The target was a YigZ family protein from Metamycoplasma, possibly a single domain of it.

Target sequence: MEIIEIKKSKFLPFIFDIQDKSDVKKIYAYLKKEYPKAAHYVSAYIYRNEKNVLCGGFDNDGEPCGGRHILNILEIKKIENKAIFVVRFFGGIKLGSGGLARAFTKAAALLFKN

Starting antibody Fv, with heavy (HC) and light (LC) chains each numbered sequentially: VH: DVQLQESGPGLVKPSQSLSLTCSVTGYSIANNYDWNWIRQFPGNKLEWMGYINYDGNTAYNPSLKNRVSITRDTSKNQFFLKLNSVTAEDTARYYCTRLQPLRNYWGQGTLVTVSA VL: DIVMTQSQKFMSTSVGDRVSITCKASQNINSRLAWYQQKPGQSPKLLIYSADIRNTGVPDRFTGSGSGTDFTLTINNMKSEDLADYFCQQYDKLPLTFGAGTKLELK

The two are predicted to dock like this:
């Protein structure tokens, strides 16, 4: 798996198929068990509900930013029925809000490299 | 919706090679995930045979002693199993799968009998 | 290779019972364990992953527990549609390995 490392922090991107927000909660629980020492599990998601309505959101999981930036990627690429998580291991050096936003964006973008 | 479907000969003679195709719809095999072959013997024992991942890298069960190879054709969205030098002990139902939490997908499986 | 042992090959049970199926790993796999249900003529169906997380669509009567080496699948208020083979599978290390299965039967 390709990751982003900036100032000793590591950002691990994941993408999952989902049908609704309850699936997002289950993925969160799964990633907490797979990476229990990670500091944050930042996410964004888009899905079509049973009435064919687009639903979406994000969760910064205690970070000051990141989730909206990941959601922007899903929106720009017109991706539906997916959730992206970026799992962060804190490296001991603060990145500031701009650096953090770029790190989450770069990590999520790795899922779409061709 | 993602669907996987196995196809190939149901009968193979000993010492020959077994070749199966997994046709995938609803998701590109080059986009993400590991794409696995699993077989189920008479008596229900399940054995993971190997995978080809989204970037074309493979991993195989050492128990197959290098008899197995997994390849793909991304333009057809298919991946393939080849098992060499088969014996009656390779008689099993062969499944192609994408094993991921929440969206774990299995084909229906295809029975392959190895018999003279 | 990590050996997954399901010591109970068969379990006789009745509708309404609480049933517990065990699985032991030959080494620590943390919580990287899945449970599958397989009915005759069907492919395996994922019930539980990460030892205790129910997959979408799986009834609440199925619960998973354990970590490390000892794992349990519990079916509360057993129903006739729950008669099936049950397999544990570890995904901590390659090769992926399965238990031999436990078949639930009616008394």
């Amino acid at each position: 798996m390709e990751i982003i490392e900036i100032k000793k922090s590591k950002f691990l991107p994941f993408i999952f198929d989902i049908q609704d927000k309850s699936d997002v909660k289950k993925i969160y629980a799964y990633l907490k068990k797979e990476y229990p020492k990670a500091a944050h599990y930042v996410s964004a998601y888009i899905y079509r509900n049973e009435k064919n309505v687009l639903c979406g959101g994000f969760d910064n999981d205690g970070e000051p930013c990141g989730g909206r930036h990941i959601l922007n990627i899903l929106e720009i690429k017109k991706i539906e029925n997916k959730a992206i998580f970026v799992v962060r291991f804190f490296g001991g050096i603060k990145l500031g809000s701009g650096g953090l936003a770029r790190a989450f964006t770069k990590a999520a973008a790795l899922l779409f490299k061709n | 919706d993602v669907q996987l479907q196995e196809s190939g000969p149901g009968l193979v003679k000993p010492s020959q090679s077994l070749s199966l195709t997994c046709s995938v719809t609803g998701y590109s095999i080059a986009n993400n995930y590991d794409w696995n072959w699993i077989r189920q013997f008479p008596g229900n024992k399940l054995e993971w045979m190997g995978y080809i991942n989204y970037d074309g890298n493979t991993a195989y069960n050492p128990s197959l002693k290098n008899r197995v190879s997994i390849t793909r054709d991304t333009s057809k969205n298919q991946f393939f199993l080849k098992l060499n030098s088969v014996t009656a002990e390779d008689t099993a139902r062969y499944y192609c799968t994408r094993l991921q939490p929440l969206r774990n997908y299995w084909g229906q499986g295809t029975l392959v009998t190895v018999s003279a | 290779d990590i050996v997954m042992t399901q010591s109970q090959k068969f379990m006789s049970t009745s509708v309404g019972d609480r049933v517990s199926i065990t699985c032991k790993a030959s080494q620590n796999i943390n919580s990287r364990l899945a449970w599958y249900q397989q009915k005759p003529g069907q492919s395996p169906k994922l019930l539980i992953y990460s030892a205790d997380i129910r997959n979408t669509g799986v009834p609440d009567r199925f619960t998973g527990s354990g970590s490390g080496t000892d794992f349990t699948l519990t079916i509360n208020n057993m129903k006739s549609e729950d008669l099936a083979d049950y397999f544990c599978q570890q995904y901590d290390k390659l090769p992926l390995t399965f238990g031999a299965g436990t078949k639930l039967e009616l008394k």

All structures and binding outcomes here were computed, and none was checked by experiment.

The first step mutated LC D to E at position 52, and computed binding went down relative to the starting template. LC D52, in CDR-L2, had formed a salt bridge with target K33, whereas the variant could not be placed with confidence. Since the charge was preserved, the longer side chain probably fitted less well.

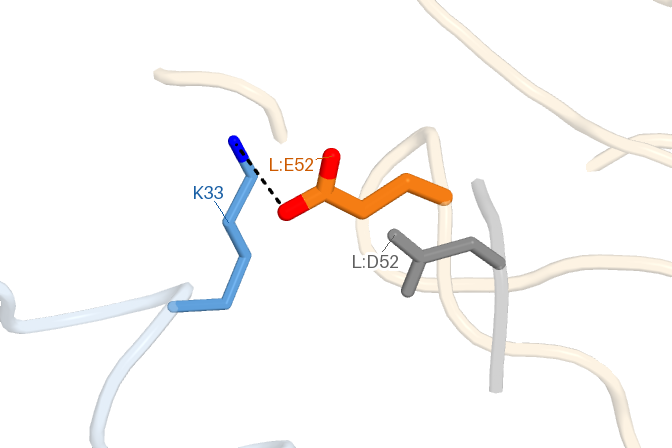
LC D to E at position 52 beside target K33, with the old side chain gray, the new one orange and target residues blue. Only one of the repeated predictions is pictured each time, with dashes for its possible hydrogen bonds; a bond that most other predictions lack is treated as absent in the text.

Step 2 combined HC N to L at position 32, L to H at 102 and R to S at 103 with LC N to Q at 55, for a predicted loss. In CDR-H3, HC L102 had packed against target D23 and I27, and HC R103 had paired with target D23. The variant's pose was uncertain, but losing both a hydrophobic side chain and a positive charge was a plausible cause.

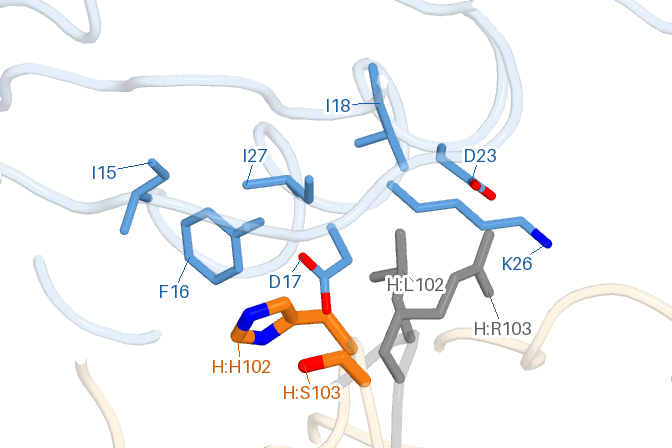
HC L to H at 102 and R to S at 103, overlaid on the template pose near target D23 and I27.

In step 3, HC Y to F at position 33 and L to G at 102 accompanied LC S to I at 50 and R to P at 54. Computed binding fell, and no reliable pose emerged. Glycine removed the side chain that had rested on target I27. The LC mutations may also have distorted CDR-L2, whose backbone had hydrogen-bonded to target K33 and K26.

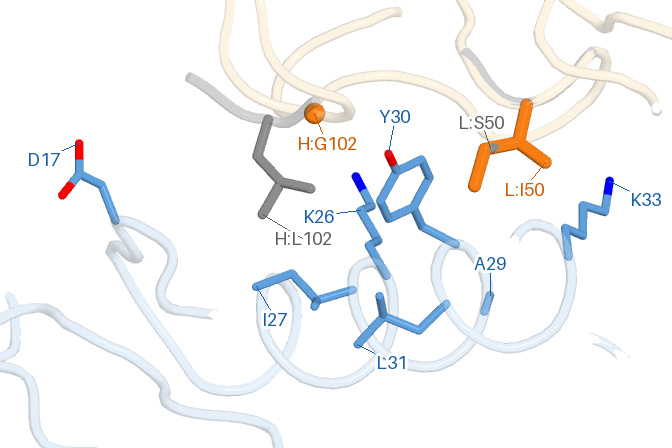
LC S to I at 50 and HC L to G at 102, overlaid on the template pose near target I27 and K33.

Step 4, LC R to H at position 32, brought a predicted loss. LC R32, in CDR-L1, had held target E34 through a salt bridge and a hydrogen bond to its backbone. Histidine, shorter and mostly neutral, probably could not do the same, and the complex was left ill-defined.

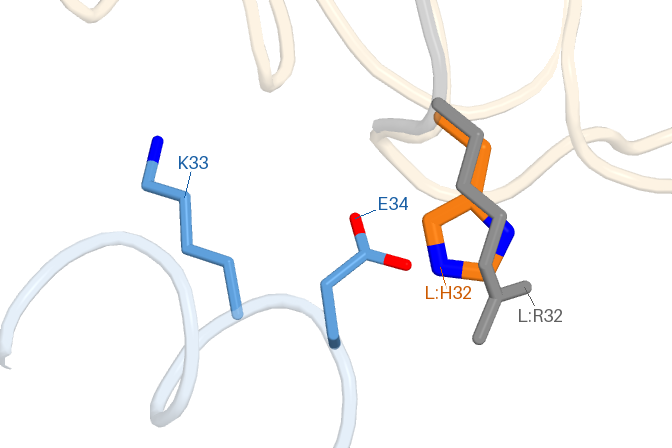
LC R to H at 32 beside target K33 and E34.

With LC Y to W at position 91 in step 5, computed binding went up, and the variant became the template. Both rings only grazed target Y30 and E34 from CDR-L3, and LC R32 lost its hydrogen bond to the target backbone. The contacts did not explain the gain.

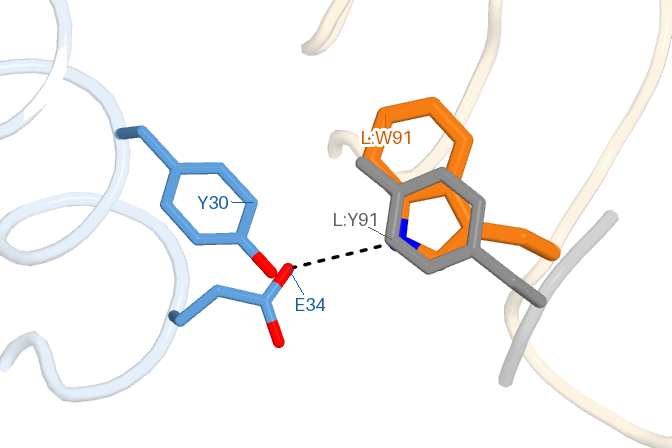
LC Y to W at 91 beside target Y30 and E34.

Step 6 joined HC Y to E at position 27 with LC R to K at 32 and Y to R at 49. The predicted loss was large, with no dependable pose. HC Y27, in CDR-H1, had hydrogen-bonded to target D17, so glutamate there risked repulsion. LC R49 likewise put a positive charge near target K26, although lysine conserved the charge at LC 32.

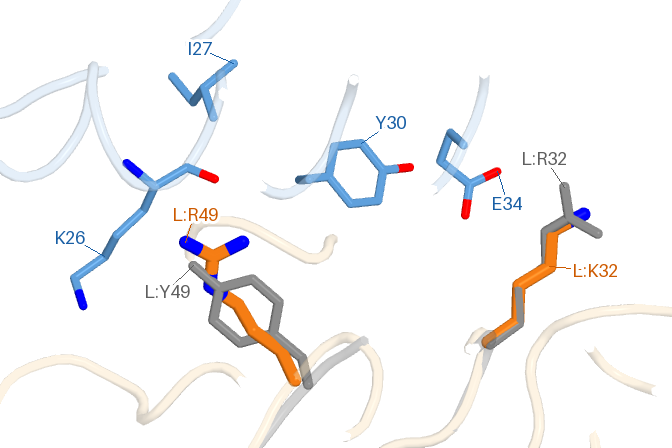
LC Y to R at 49 and R to K at 32, overlaid on the template pose near target K26, Y30 and E34.

Step 7 mutated LC S to E at position 31, R to E at 32, S to W at 50 and W to N at 91, and computed binding dropped sharply. The variant had no clear placement. LC E32 would have faced target E34 with a like charge, and the bulky LC W50 may have crowded target K33.

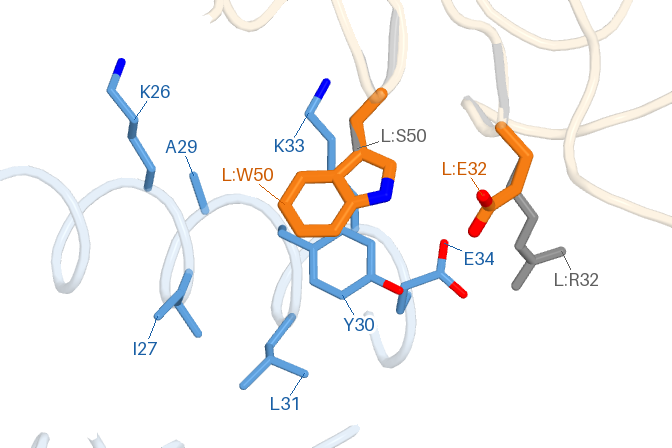
LC S to W at 50 and R to E at 32, overlaid on the template pose near target K33 and E34.

LC S to A at position 31 and R to D at 32, in step 8, gave a large predicted loss. LC S31 had scarcely reached target K33, so charge reversal opposite target E34 was the likelier cause, though the pose was too uncertain to confirm it.

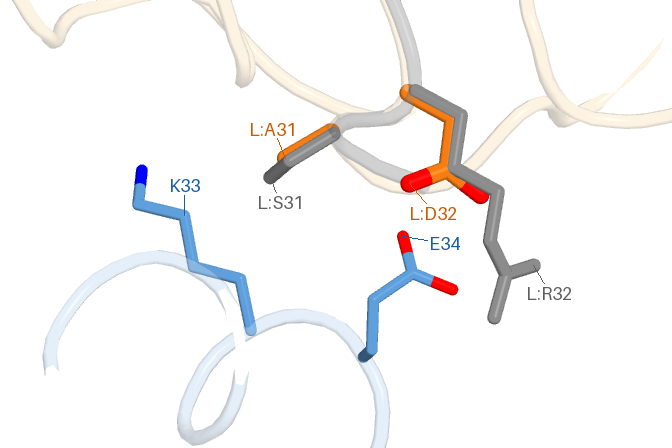
LC R to D at 32 and S to A at 31, overlaid on the template pose near target K33 and E34.

Step 9 introduced HC P to V at position 101 with LC Y to T at 49, S to K at 50 and W to Y at 91. Computed binding went far down, leaving no trustworthy pose. HC P101 had packed against target Y30, and reverting LC 91 undid the mutation from step 5, but blame could not be assigned to any one position.

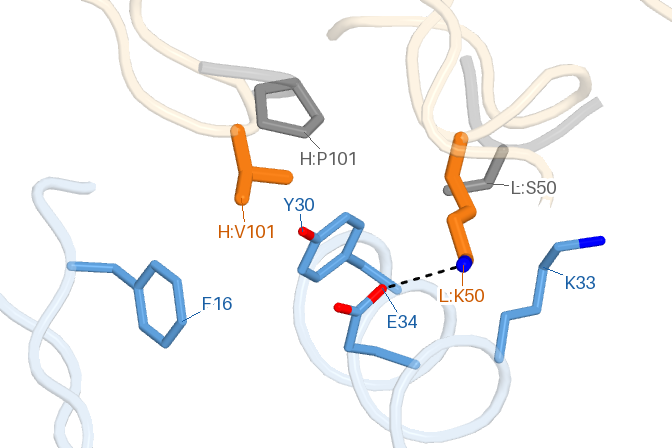
LC S to K at 50 and HC P to V at 101 near target F16, Y30, K33 and E34.

HC Y to Q at position 27, in step 10, produced a predicted gain and was carried forward. Tyrosine had packed and hydrogen-bonded with target D17, whereas glutamine only brushed target D17 and K82. HC Y33 also lost its hold on target D17. Meanwhile, HC N32, HC R103 and LC T56 gained packing on target I15, D17 and D23, respectively, suggesting that the smaller residue let the interface resettle.

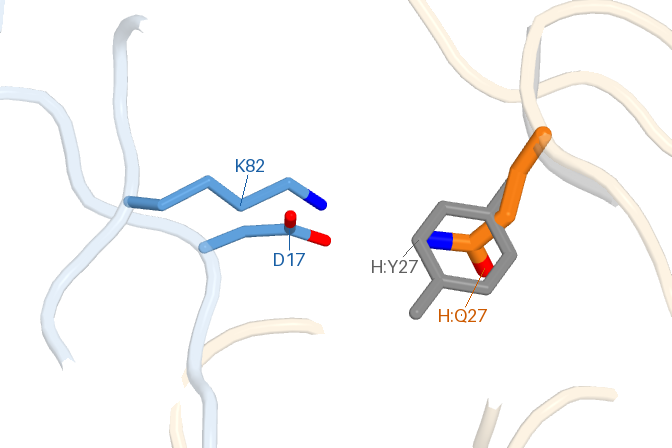
HC Y to Q at 27 near target D17 and K82, with the old binder overlaid on the new pose.

Step 11 combined HC Y to N at position 33 with LC S to D at 50, D to Y at 52 and T to D at 56. A large predicted loss followed, and the binder's position was unresolved. LC Y52 could not keep the salt bridge to target K33. LC D56 replaced a hydrogen-bond partner of target D23 with a presumably repulsive carboxylate.

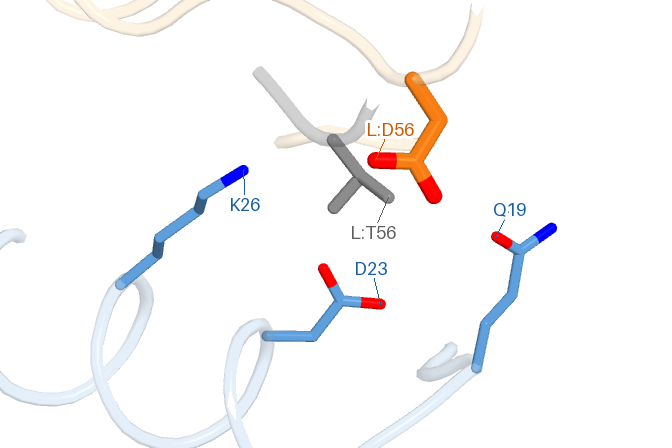
LC T to D at 56 near target Q19, D23 and K26.

In step 12, HC Y to W at position 54 and R to Y at 98 came with LC D to G at 52, and computed binding fell steeply. HC Y54 had been peripheral, just reaching target M1. The other mutations removed the charges paired with target D17 and K33, which probably explained the lack of a settled pose.

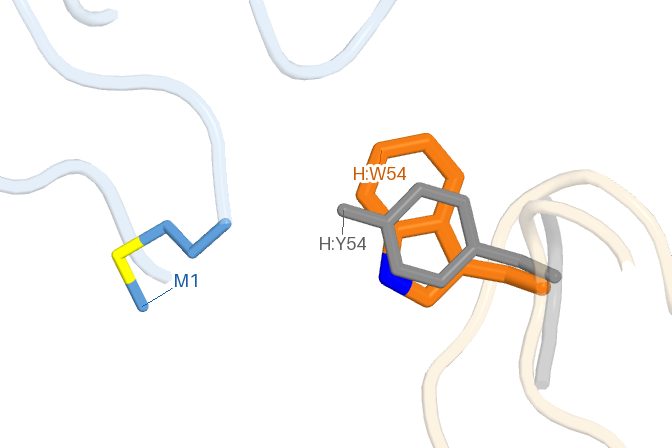
HC Y to W at 54, overlaid on the template pose near target M1.

Step 13 paired HC L to P at position 102 with LC L to K at 94, for a predicted gain, and both entered the template. HC P102 kept the packing on target D23 and I27 but not K26, while LC 94 made no lasting contact before or after. Proline may have stiffened CDR-H3 while remaining nonpolar, although neither mutation was tested alone.

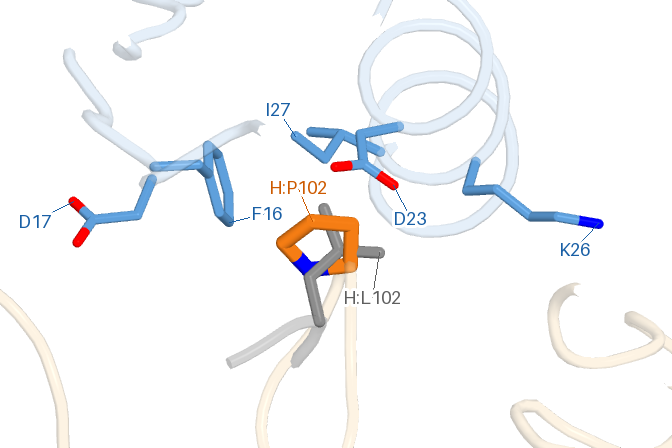
HC L to P at 102 near target F16, D23, K26 and I27.

Step 14 mutated HC N to H at position 32, D to R at 55 and N to E at 104, plus LC Y to W at 49. Computed binding rose, and all were retained. HC H32 extended its packing from target I15 to L111 and F112. HC R55, in CDR-H2, gained a hydrogen bond to the backbone of target K113, while HC E104 stayed clear of the target. In the framework, LC W49 packed on target K26, I27 and Y30, where tyrosine had made only glancing contact. This broader coverage apparently outweighed the lost contact between HC P101 and target Y30.

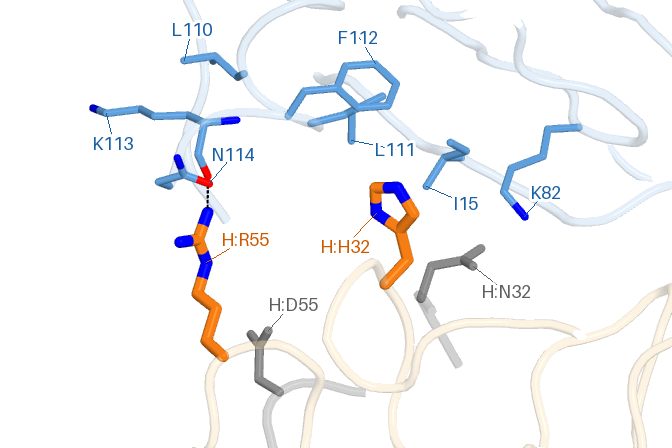
HC N to H at 32 and D to R at 55 near target I15, L111, F112 and K113.

Step 15 introduced HC R to K at position 98 with LC R to K at 32 and S to K at 50, yielding a predicted gain and a new template. LC K32 preserved the salt bridge to target E34. LC K50 added another, kept the backbone hydrogen bond to target K33 and packed on target Y30 and K33. HC K98 lost the salt bridge to target D17, which HC Y105 now hydrogen-bonded instead. Both LC lysines had appeared in earlier losing combinations, so their value may have depended on their surroundings.

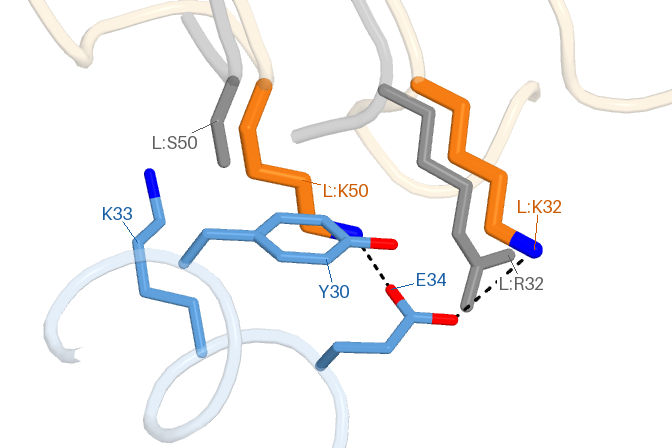
LC S to K at 50 and R to K at 32 near target Y30, K33 and E34.

The design from step 15 was the best overall, with a confidently modelled interface and a large predicted gain over the start.

Its sequence: VH: DVQLQESGPGLVKPSQSLSLTCSVTGQSIANHYDWNWIRQFPGNKLEWMGYINYRGNTAYNPSLKNRVSITRDTSKNQFFLKLNSVTAEDTARYYCTKLQPPREYWGQGTLVTVSA VL: DIVMTQSQKFMSTSVGDRVSITCKASQNINSKLAWYQQKPGQSPKLLIWKADIRNTGVPDRFTGSGSGTDFTLTINNMKSEDLADYFCQQWDKKPLTFGAGTKLELK

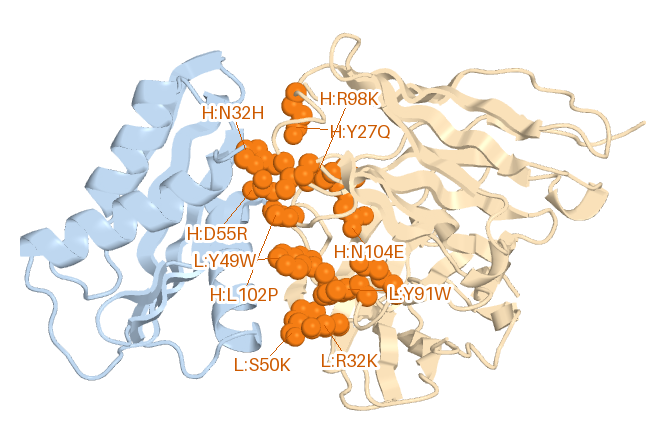
The final complex, with the target pale blue, the binder pale orange and side chains differing from the start as orange spheres.

Along the target helix, the predictions favored lysines at LC 32 and 50 for target E34, a short acid at LC 52 for target K33, and large nonpolar side chains, LC W49 and I53, over target K26 and Y30. Target D23 was served by the positive HC R103 and neutral LC T56, with compact HC P102 against target I27. On the neighboring strand, target D17 took hydrogen bonds from HC Q27, Y33 and Y105. The HC H32 ring covered target I15 and F112, and HC R55 paired with target E2. Tryptophan was preferred at LC 91 despite little direct contact. The predictions disfavored variants that set acids opposite target D17, D23 or E34, removed the charge at LC 32, or replaced the aspartate at LC 52, even with glutamate.